# Substitutions in a nanobody designed against glycine cleavage system H protein

The target was glycine cleavage system H protein from an Actinomycetota bacterium.

Target sequence: MIKYTETYEYIIVDGNVGTVGISGEASDKLGEIYLVELPEIGKSFAKGQEAAVIESVKSAADVYCPVGGNVIEINSALETKPELVSNSPLEDGWLFKIEIADTSELAELMDREEFKKHLNEES

Starting nanobody, numbered sequentially along the chain: EVQLVESGGGLVQPGGSLRLSCVGSGRISSNTIVGWYRQAPGQEPEFLARIYGTDSTYYADSVKGRFTISRDLAKSTVYLQMDYLKPEDTAVYYCNAKRAMEDDQAWGQGTQVTVSS

Structure prediction before any mutation:
């Protein structure tokens, strides 16, 4: 199951584990990504709290945690290959994994169709 | 683009309340992240609160429970309700608006809040 936030993050859910990254649409907005600042394993975040930072040649963007959880894994490949976030956002370019604290928060997130409508509401 | 104007600052006694307003000249939508910050002289800016999405909010620990962020999208306005004010809340208060994954930010010029006897 995949869900999206209004701030262009995704979470791929398998049981109580969520894999967090930014959508392909978000990576397109950022341009060339050269640095990713990942959270510490074991740290807990609330829904909407800044958990990571992506730095591109155009900007630095906060990554907000889609739902509350505790970080159980980070994608260490991004230390040397930050371009994976752009080149493979949903596969090799994931950022971190959380153990979800409250799965009812997922109901507040968008599915893919709702997310596409959200993108079209930008003007 | 969004241009921001803060208002509602002033002098207030300890324990009092103020409501700050941040009015956007452009559209504030659900994908606009609006935050409140404050800066006292000689200090670094401090994040206070943020509102985004469908009424999603996040608060710094220093103000949680005393400050409430809200918005009125029809008026392109974001509010900061500040209750039980303390002298250490004295600062210039700024609002900031940005869109997710974009570098362009807008800052207001600030509104002074002074909490003093």
């Amino acid at each position: 199951m995949i869900k999206y936030t209004e701030t262009y993050e995704y979470i791929i859910v398998d049981g109580n584990v969520g894999t967090v990254g930014i959508s392909g649409e978000a990576s397109d907005k950022l341009g060339e990504i050269y640095l990713v600042e990942l959270p510490e394993i074991g740290k807990s975040f609330a829904k909407g709290q800044e958990a990571a930072v992506i730095e591109s040649v155009k900007s630095a963007a906060d990554v907000y945690c889609p739902v509350g959880g505790n970080v159980i894994e980070i994608n260490s490949a991004l230390e040397t290959k930050p371009e994976l976030v752009s080149n493979s956002p949903l596969e090799d370019g994931w950022l971190f994994k959380i153990e979800i604290a409250d799965t009812s928060e997922l109901a507040e997130l968008m599915d893919r169709e709702e997310f596409k409508k959200h993108l079209n509401e930008e003007s | 683009e969004v241009q921001l104007v803060e208002s509602g600052g002033g002098l207030v006694q300890p324990g009092g309340s103020l409501r700050l307003s941040c009015v956007g000249s452009g559209r504030i939508s659900s994908n606009t992240i609006v935050g409140w910050y404050r800066q006292a002289p000689g200090q670094e800016p401090e994040f206070l609160a943020r509102i985004y999405g469908t009424d999603s909010t996040y608060y710094a620990d220093s103000v949680k429970g005393r400050f409430t962020i809200s918005r009125d999208l029809a008026k392109s306005t974001v509010y900061l309700q500040m209750d039980y004010l303390k002298p250490e809340d004295t600062a210039v208060y700024y609002c900031n608006a940005k869109r997710a994954m974009e570098d362009d930010q807008a800052w207001g010029q600030g509104t002074q809040v002074t909490v003093s006897s």

All structures and effects on binding were computed, and none was measured experimentally.

## Trial 1: T32N

In this model, T32N appeared to leave the binder better at binding the target. Neither threonine nor asparagine at this CDR1 position touched the target consistently, so the contacts did not explain the gain. The substitution was carried forward.

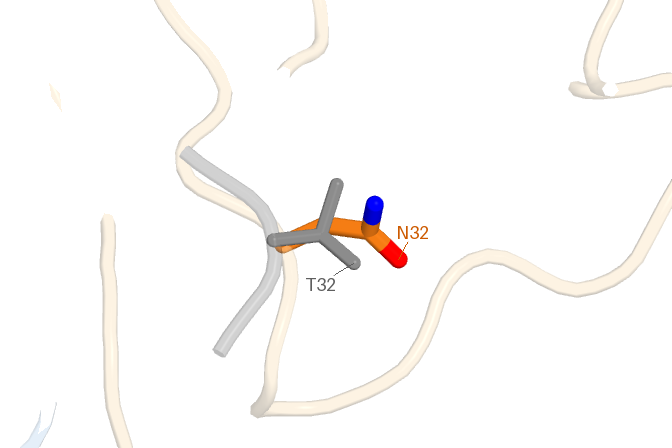
T32N, with no target residue near enough to draw; close-ups show old side chains in gray, new ones in orange and target residues in blue. These views use one predicted model apiece and draw its polar contacts as dashes; the text goes by what most predictions agree on, which may be fewer bonds.

## Trial 2: S56E

The S56E substitution was predicted to compromise affinity severely, and it was discarded. Ser56 in CDR2 had hydrogen-bonded to target Lys47, whereas the variant could not be placed reliably. Although glutamate can pair with lysine, its length or charge may have suited this part of an acidic target poorly.

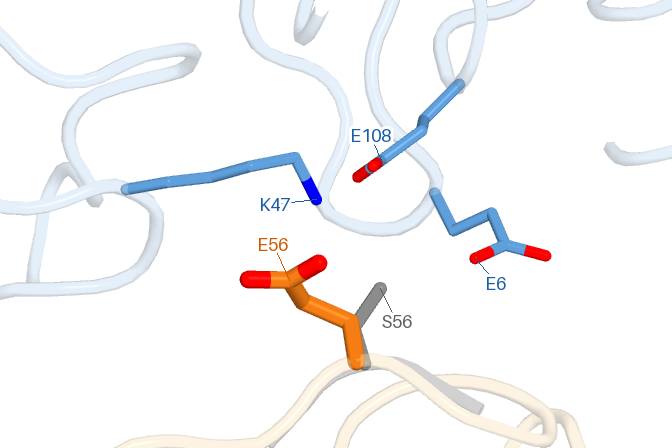
S56E overlaid on the earlier pose, with target Glu6, Lys47 and Glu108.

## Trial 3: Y58W

With Y58W, the binder was expected to bind far worse than the best design so far. Tyr58 in CDR2 had rested against the target loop residues Ala46, Gly48 and Gln49, and no dependable complex emerged with tryptophan. The larger indole may have fitted this loop less well, and tyrosine was kept.

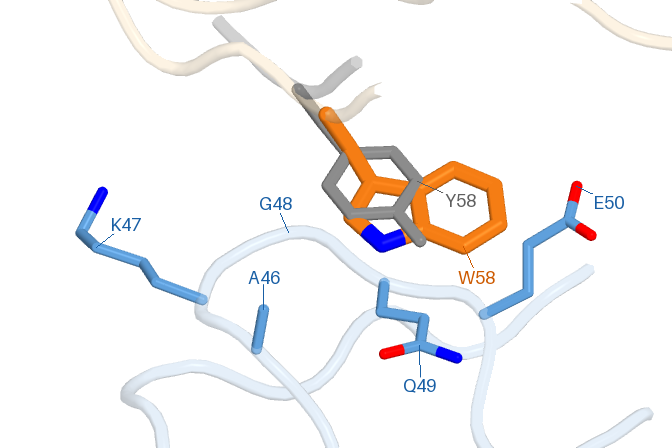
Y58W beside target Ala46, Lys47, Gly48, Gln49 and Glu50.

## Trial 4: K98Y

After K98Y, the predicted affinity was far lower. Lys98 in CDR3 had formed a salt bridge with Asp62 on a target strand, and the variant's position on the target was uncertain. Tyrosine removed the positive charge and added a bulky ring, either of which could have been responsible. Lysine was retained.

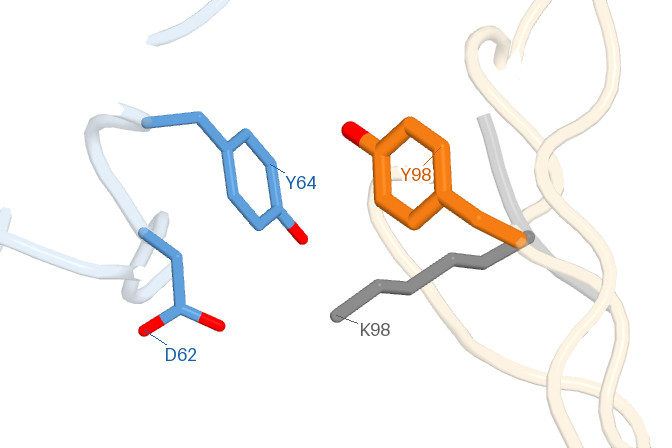
K98Y overlaid on the earlier pose, with target Asp62 and Tyr64.

## Trial 5: Y58K

In this model, Y58K appeared to leave the binder much worse at binding, and it was dropped. No reliable arrangement replaced the contacts of Tyr58 with target Ala46, Gly48 and Gln49. Together with the tryptophan result, this suggested that the loop preferred a flat ring of moderate size, which flexible, charged lysine could not imitate.

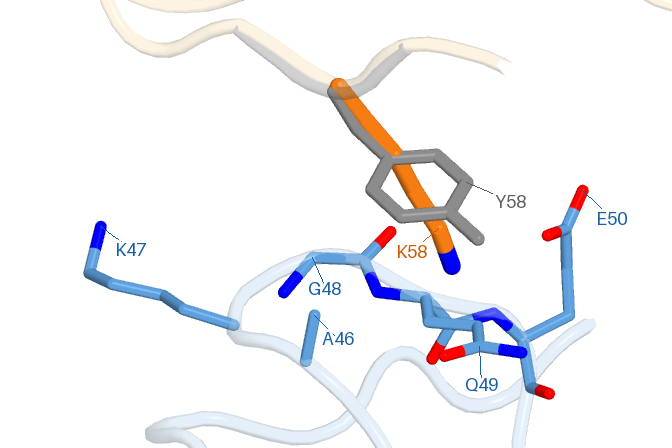
Y58K overlaid on the earlier pose, with the target stretch from Ala46 to Glu50.

## Trial 6: T54G and K98P

The T54G and K98P substitutions together were predicted to weaken affinity greatly and were not kept. Thr54 in CDR2 had hydrogen-bonded to target Glu6 through both side chain and backbone, while Lys98 had paired with target Asp62. The variant, which could not be positioned with confidence, lost a hydroxyl and a charge and may also have had altered loop shapes. These effects could not be separated.

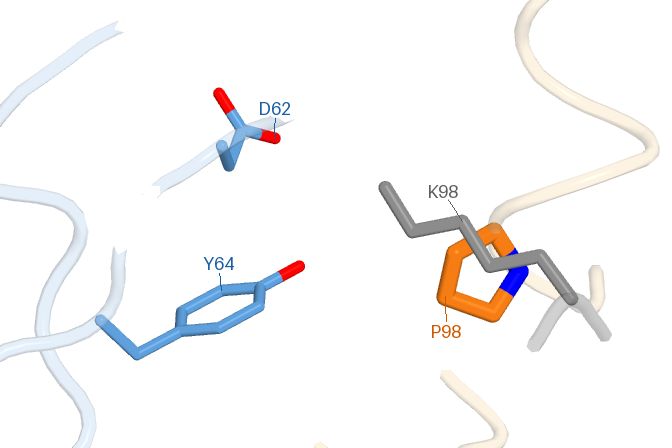
K98P overlaid on the earlier pose, with target Asp62 and Tyr64.

## Trial 7: R50D

With R50D, the binder was expected to bind the target far worse. Arg50 in CDR2 had formed a salt bridge with target Glu50, hydrogen-bonded to the backbone of Gly48 and lain against Tyr64. The variant yielded no trustworthy complex. Aspartate was probably too short to reach these partners and would be repelled by the glutamate, and arginine stayed.

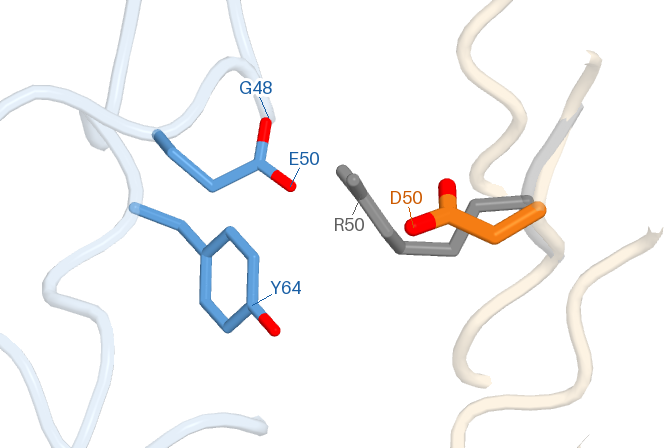
R50D overlaid on the earlier pose, with target Gly48, Glu50 and Tyr64.

## Trial 8: Y52D

After Y52D, the computed affinity was much lower, and the substitution was discarded. Tyr52 in CDR2 had leaned on target Gly48, whereas the variant's binding mode was unresolved. Placing a negative charge near target Glu6 may have mattered more than losing the ring.

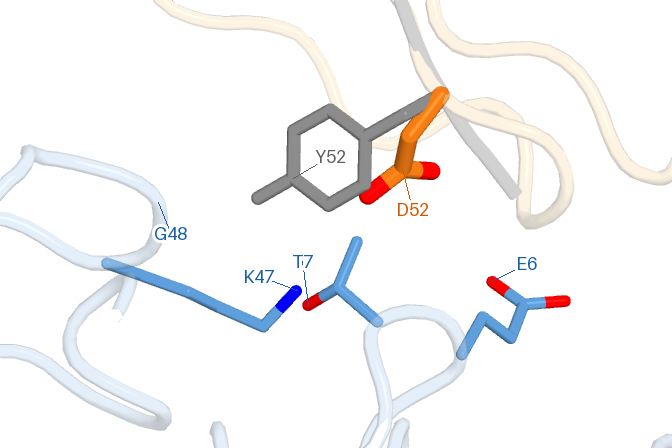
Y52D overlaid on the earlier pose, with target Glu6, Thr7, Lys47 and Gly48.

## Trial 9: Y52G and G53Y

In this model, Y52G with G53Y appeared to leave the binder far worse at binding. Tyr52 had contacted target Gly48, and the binder's Gly53 had only grazed target Glu6. Shifting the ring along CDR2 gave no credible placement. Crowding at position 53 or added flexibility at position 52 could have contributed, and neither substitution was kept.

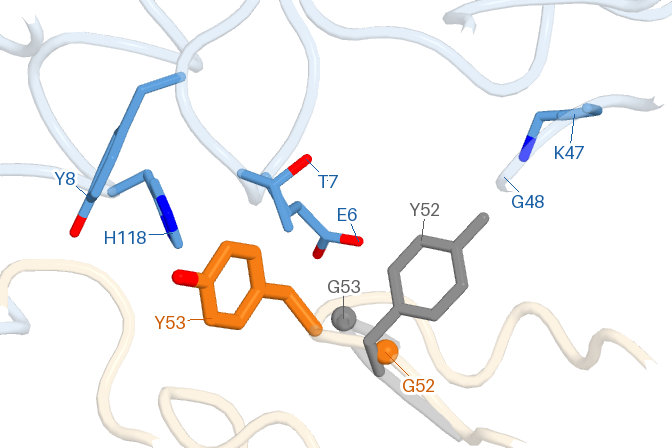
Y52G and G53Y overlaid on the earlier pose, with target residues including Glu6, Thr7 and Gly48.

## Trial 10: R50N and S56A

The R50N and S56A pair was predicted to compromise affinity severely and was dropped. Asparagine lacked the charge and reach with which Arg50 had engaged target Glu50, Gly48 and Tyr64, and alanine lacked the hydroxyl that Ser56 had offered target Lys47. The modelled complex was unreliable, and the loss could not be assigned to either substitution alone.

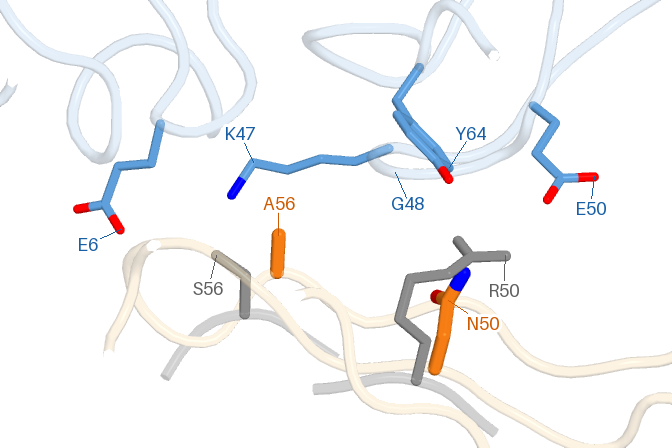
R50N and S56A, with target Glu6, Lys47, Gly48, Glu50 and Tyr64.

## Trial 11: M101F

With M101F, the binder was expected to bind the target better. Met101 in CDR3 had nestled among target Tyr8, Ala26, Lys29 and Leu30. Phenylalanine kept these neighbors and also reached Ile22 and Ala61, suggesting that its rigid ring filled this largely hydrophobic pocket more completely. Elsewhere, the binder's Tyr52 gained contact with target Thr7, and its Asp103 lost contact with target Ser59. M101F joined T32N in the best design so far.

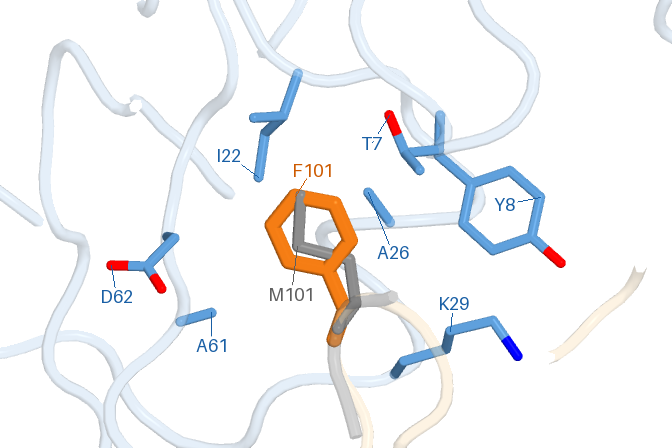
M101F among target residues including Tyr8, Ile22, Ala26, Lys29 and Ala61.

## Trial 12: R50L and A100I

After R50L and A100I, the predicted affinity was far lower, and both were discarded. Leucine could not reproduce the polar bonds of Arg50 to target Glu50 and Gly48. In CDR3, Ala100 had sat against target Thr7 and Tyr8, where branched isoleucine might have been crowded. With no dependable structure and two simultaneous changes, the cause remained open.

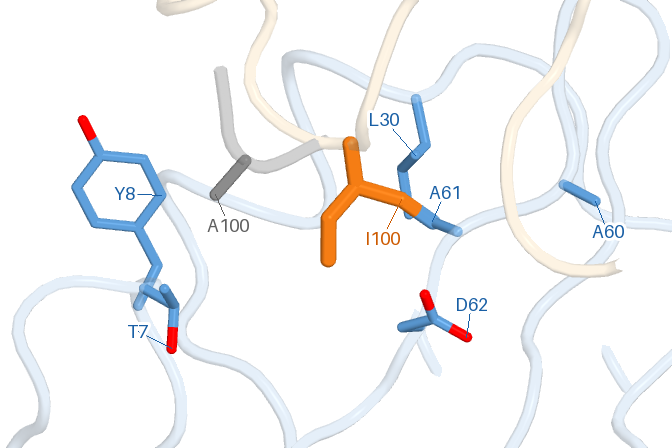
A100I, with target residues including Thr7, Tyr8, Leu30 and Asp62.

## Trial 13: N31I

In this model, N31I appeared to leave the binder worse at binding. Asn31 in CDR1 had lain against Glu122, in a helix near the target's C-terminus, whereas isoleucine only brushed target His118. A small polar amide probably suited this acidic site better than a hydrocarbon, and asparagine was retained.

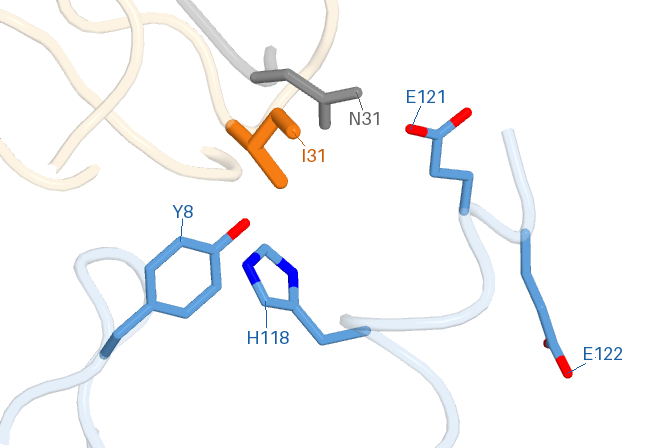
N31I beside target Tyr8, His118, Glu121 and Glu122.

## Trial 14: A100G

The A100G substitution was predicted to reduce affinity sharply and was not kept. Ala100 had touched target Thr7 and Tyr8, and the glycine variant could not be placed reliably. Removing the methyl group probably cost this contact and may have loosened CDR3 right beside the binder's Phe101.

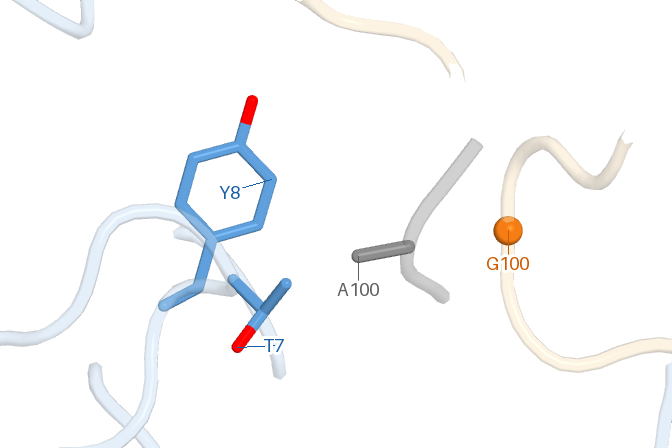
A100G overlaid on the earlier pose, with target Thr7 and Tyr8.

## Trial 15: A100P and D103A

With A100P and D103A, the binder was expected to bind better. The partners of these CDR3 positions were unchanged: Pro100 met target Thr7 and Tyr8 as alanine had, and Ala103 met target Lys58 as aspartate had. The contacts thus left the gain unexplained. Proline may have stiffened the loop, or removing a negative charge may have suited the acidic target, but neither substitution was tested alone. Both were carried forward.

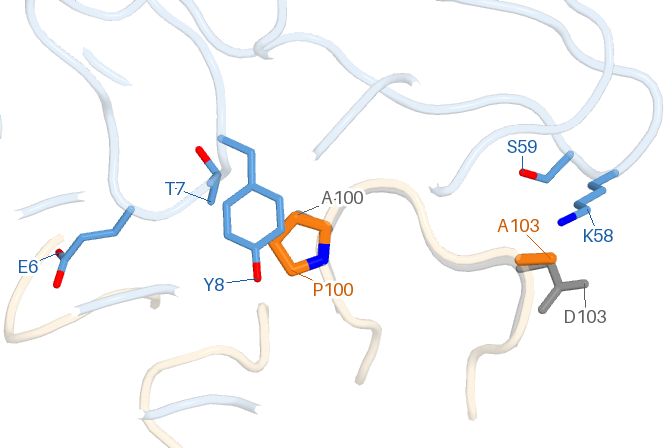
A100P and D103A, with target Glu6, Thr7, Tyr8, Lys58 and Ser59.

## Trial 16: Y52A and T54S

After Y52A and T54S, the predicted affinity was about the same. Ala52 only skimmed target Glu6 and Thr7, where tyrosine had rested on Thr7, and Ser54 did not sustain threonine's hydrogen bonds to Glu6. The binder also lost the Ile33 contact with target Tyr64 and the Lys98 salt bridge to target Asp62. In possible compensation, its Ser30 gained a hydrogen bond to target Glu121 and its Glu102 lay against target Lys29. The lost contacts therefore seemed dispensable in this setting, but the best design so far was unchanged.

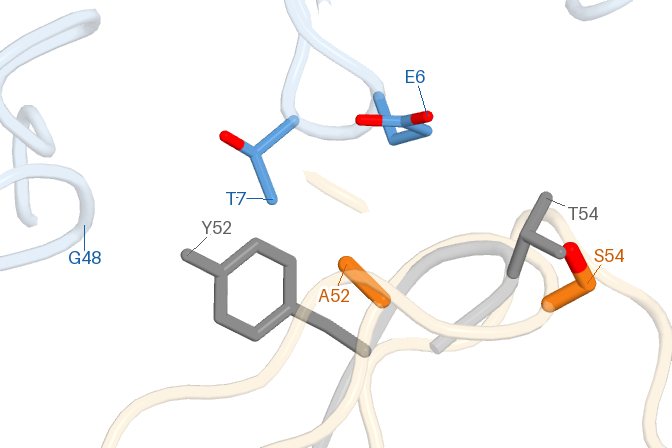
Y52A and T54S, with target Glu6, Thr7 and Gly48.

## Trial 17: D55H and Y58F

In this model, D55H with Y58F appeared to leave the binder worse at binding, and both were dropped. Position 55 in CDR2 had no lasting target contact with either residue, and Phe58 lay against target Gly48 and Gln49 just as tyrosine had. The contacts did not account for the decline, which could have reflected the missing hydroxyl or an indirect effect of histidine.

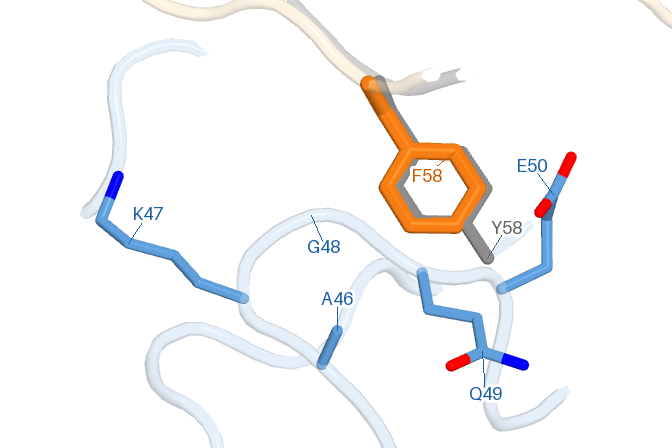
Y58F beside target Ala46, Lys47, Gly48, Gln49 and Glu50.

## Trial 18: F101G

The F101G substitution was predicted to compromise affinity severely. Phe101 had occupied the pocket lined by target Tyr8, Ile22, Ala26, Lys29, Leu30 and Ala61, and no convincing complex formed without it. Alongside the methionine comparison, this suggested that the pocket rewarded hydrophobic bulk. Phenylalanine was kept.

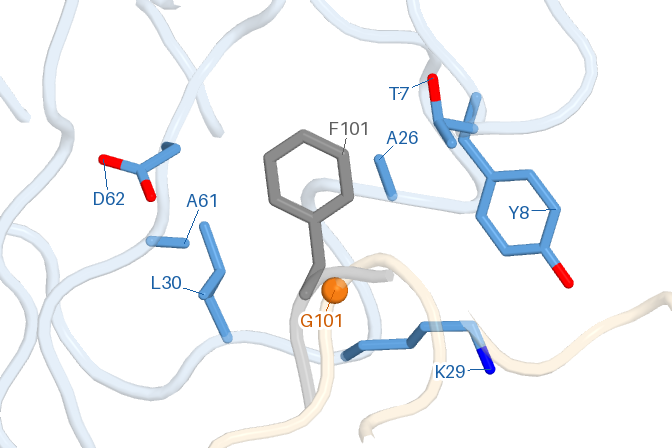
F101G overlaid on the earlier pose, with target residues including Tyr8, Ala26, Lys29, Leu30 and Ala61.

## Trial 19: N31F and D55H

With N31F and D55H, the binder was expected to bind far worse, and neither was retained. In the best design so far, Asn31 had hydrogen-bonded to target Tyr8 and, through its backbone, to Glu122, against which it also rested. Phe31 made no persistent contact, and position 55 again made none. New hydrogen bonds from the binder's Asn32 and Tyr52 to the backbones of target Glu6 and Gly48, respectively, and a Tyr52 contact with Gly48 evidently did not compensate. The loss was consistent with N31I, although D55H may have contributed.

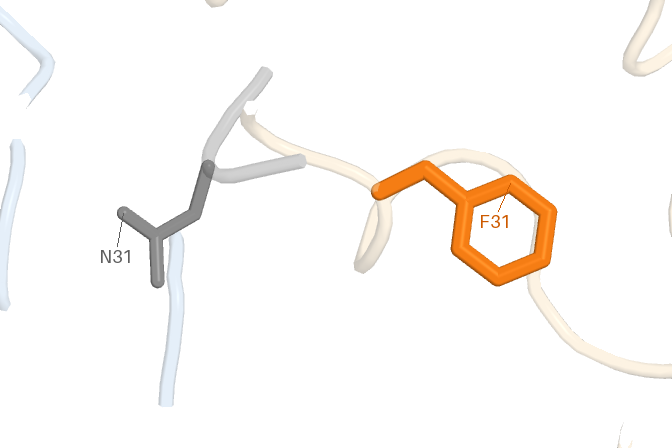
N31F, with the earlier binder overlaid on the new pose and no target residue near enough to draw.

## Final design

The best design overall came from trial 15 and carried T32N, A100P, M101F and D103A. It was predicted to bind far better than the starting nanobody, with moderate confidence in the modelled interface.

Final sequence: EVQLVESGGGLVQPGGSLRLSCVGSGRISSNNIVGWYRQAPGQEPEFLARIYGTDSTYYADSVKGRFTISRDLAKSTVYLQMDYLKPEDTAVYYCNAKRPFEADQAWGQGTQVTVSS

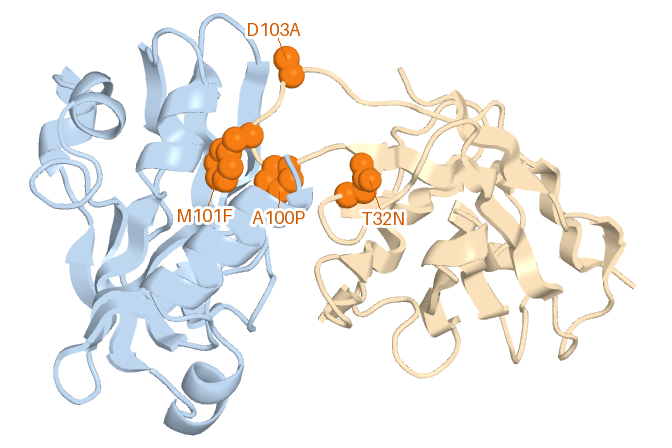
The final complex, with the target in pale blue, the binder in pale orange and the substituted side chains as orange spheres.

## What the predictions favored at this target

The predictions favored a large hydrophobic side chain at binder position 101, with phenylalanine the best of those tried in the pocket around target Tyr8, Ile22 and Leu30. Beside it, they favored a compact residue other than glycine at position 100, against target Thr7 and Tyr8. Pro100 with Ala103 did best, and Asn32 helped without direct contact.

Around the pocket, the preferred binder residues were Arg50, reaching target Glu50, Gly48 and Tyr64; Tyr58, against the Gly48 and Gln49 loop; and polar Asn31, near Tyr8 and Glu122. Lys98 opposite target Asp62 and Ser56 near target Lys47 were also best retained, although the Lys98 salt bridge was absent from one comparable variant. Tyr52 and Thr54 could be reduced together to alanine and serine with little predicted effect.

The predictions disfavored acidic residues at binder positions 50, 52 and 56, glycine at 100 or 101, tryptophan or lysine at 58, tyrosine at 98 and hydrophobic replacements at 31.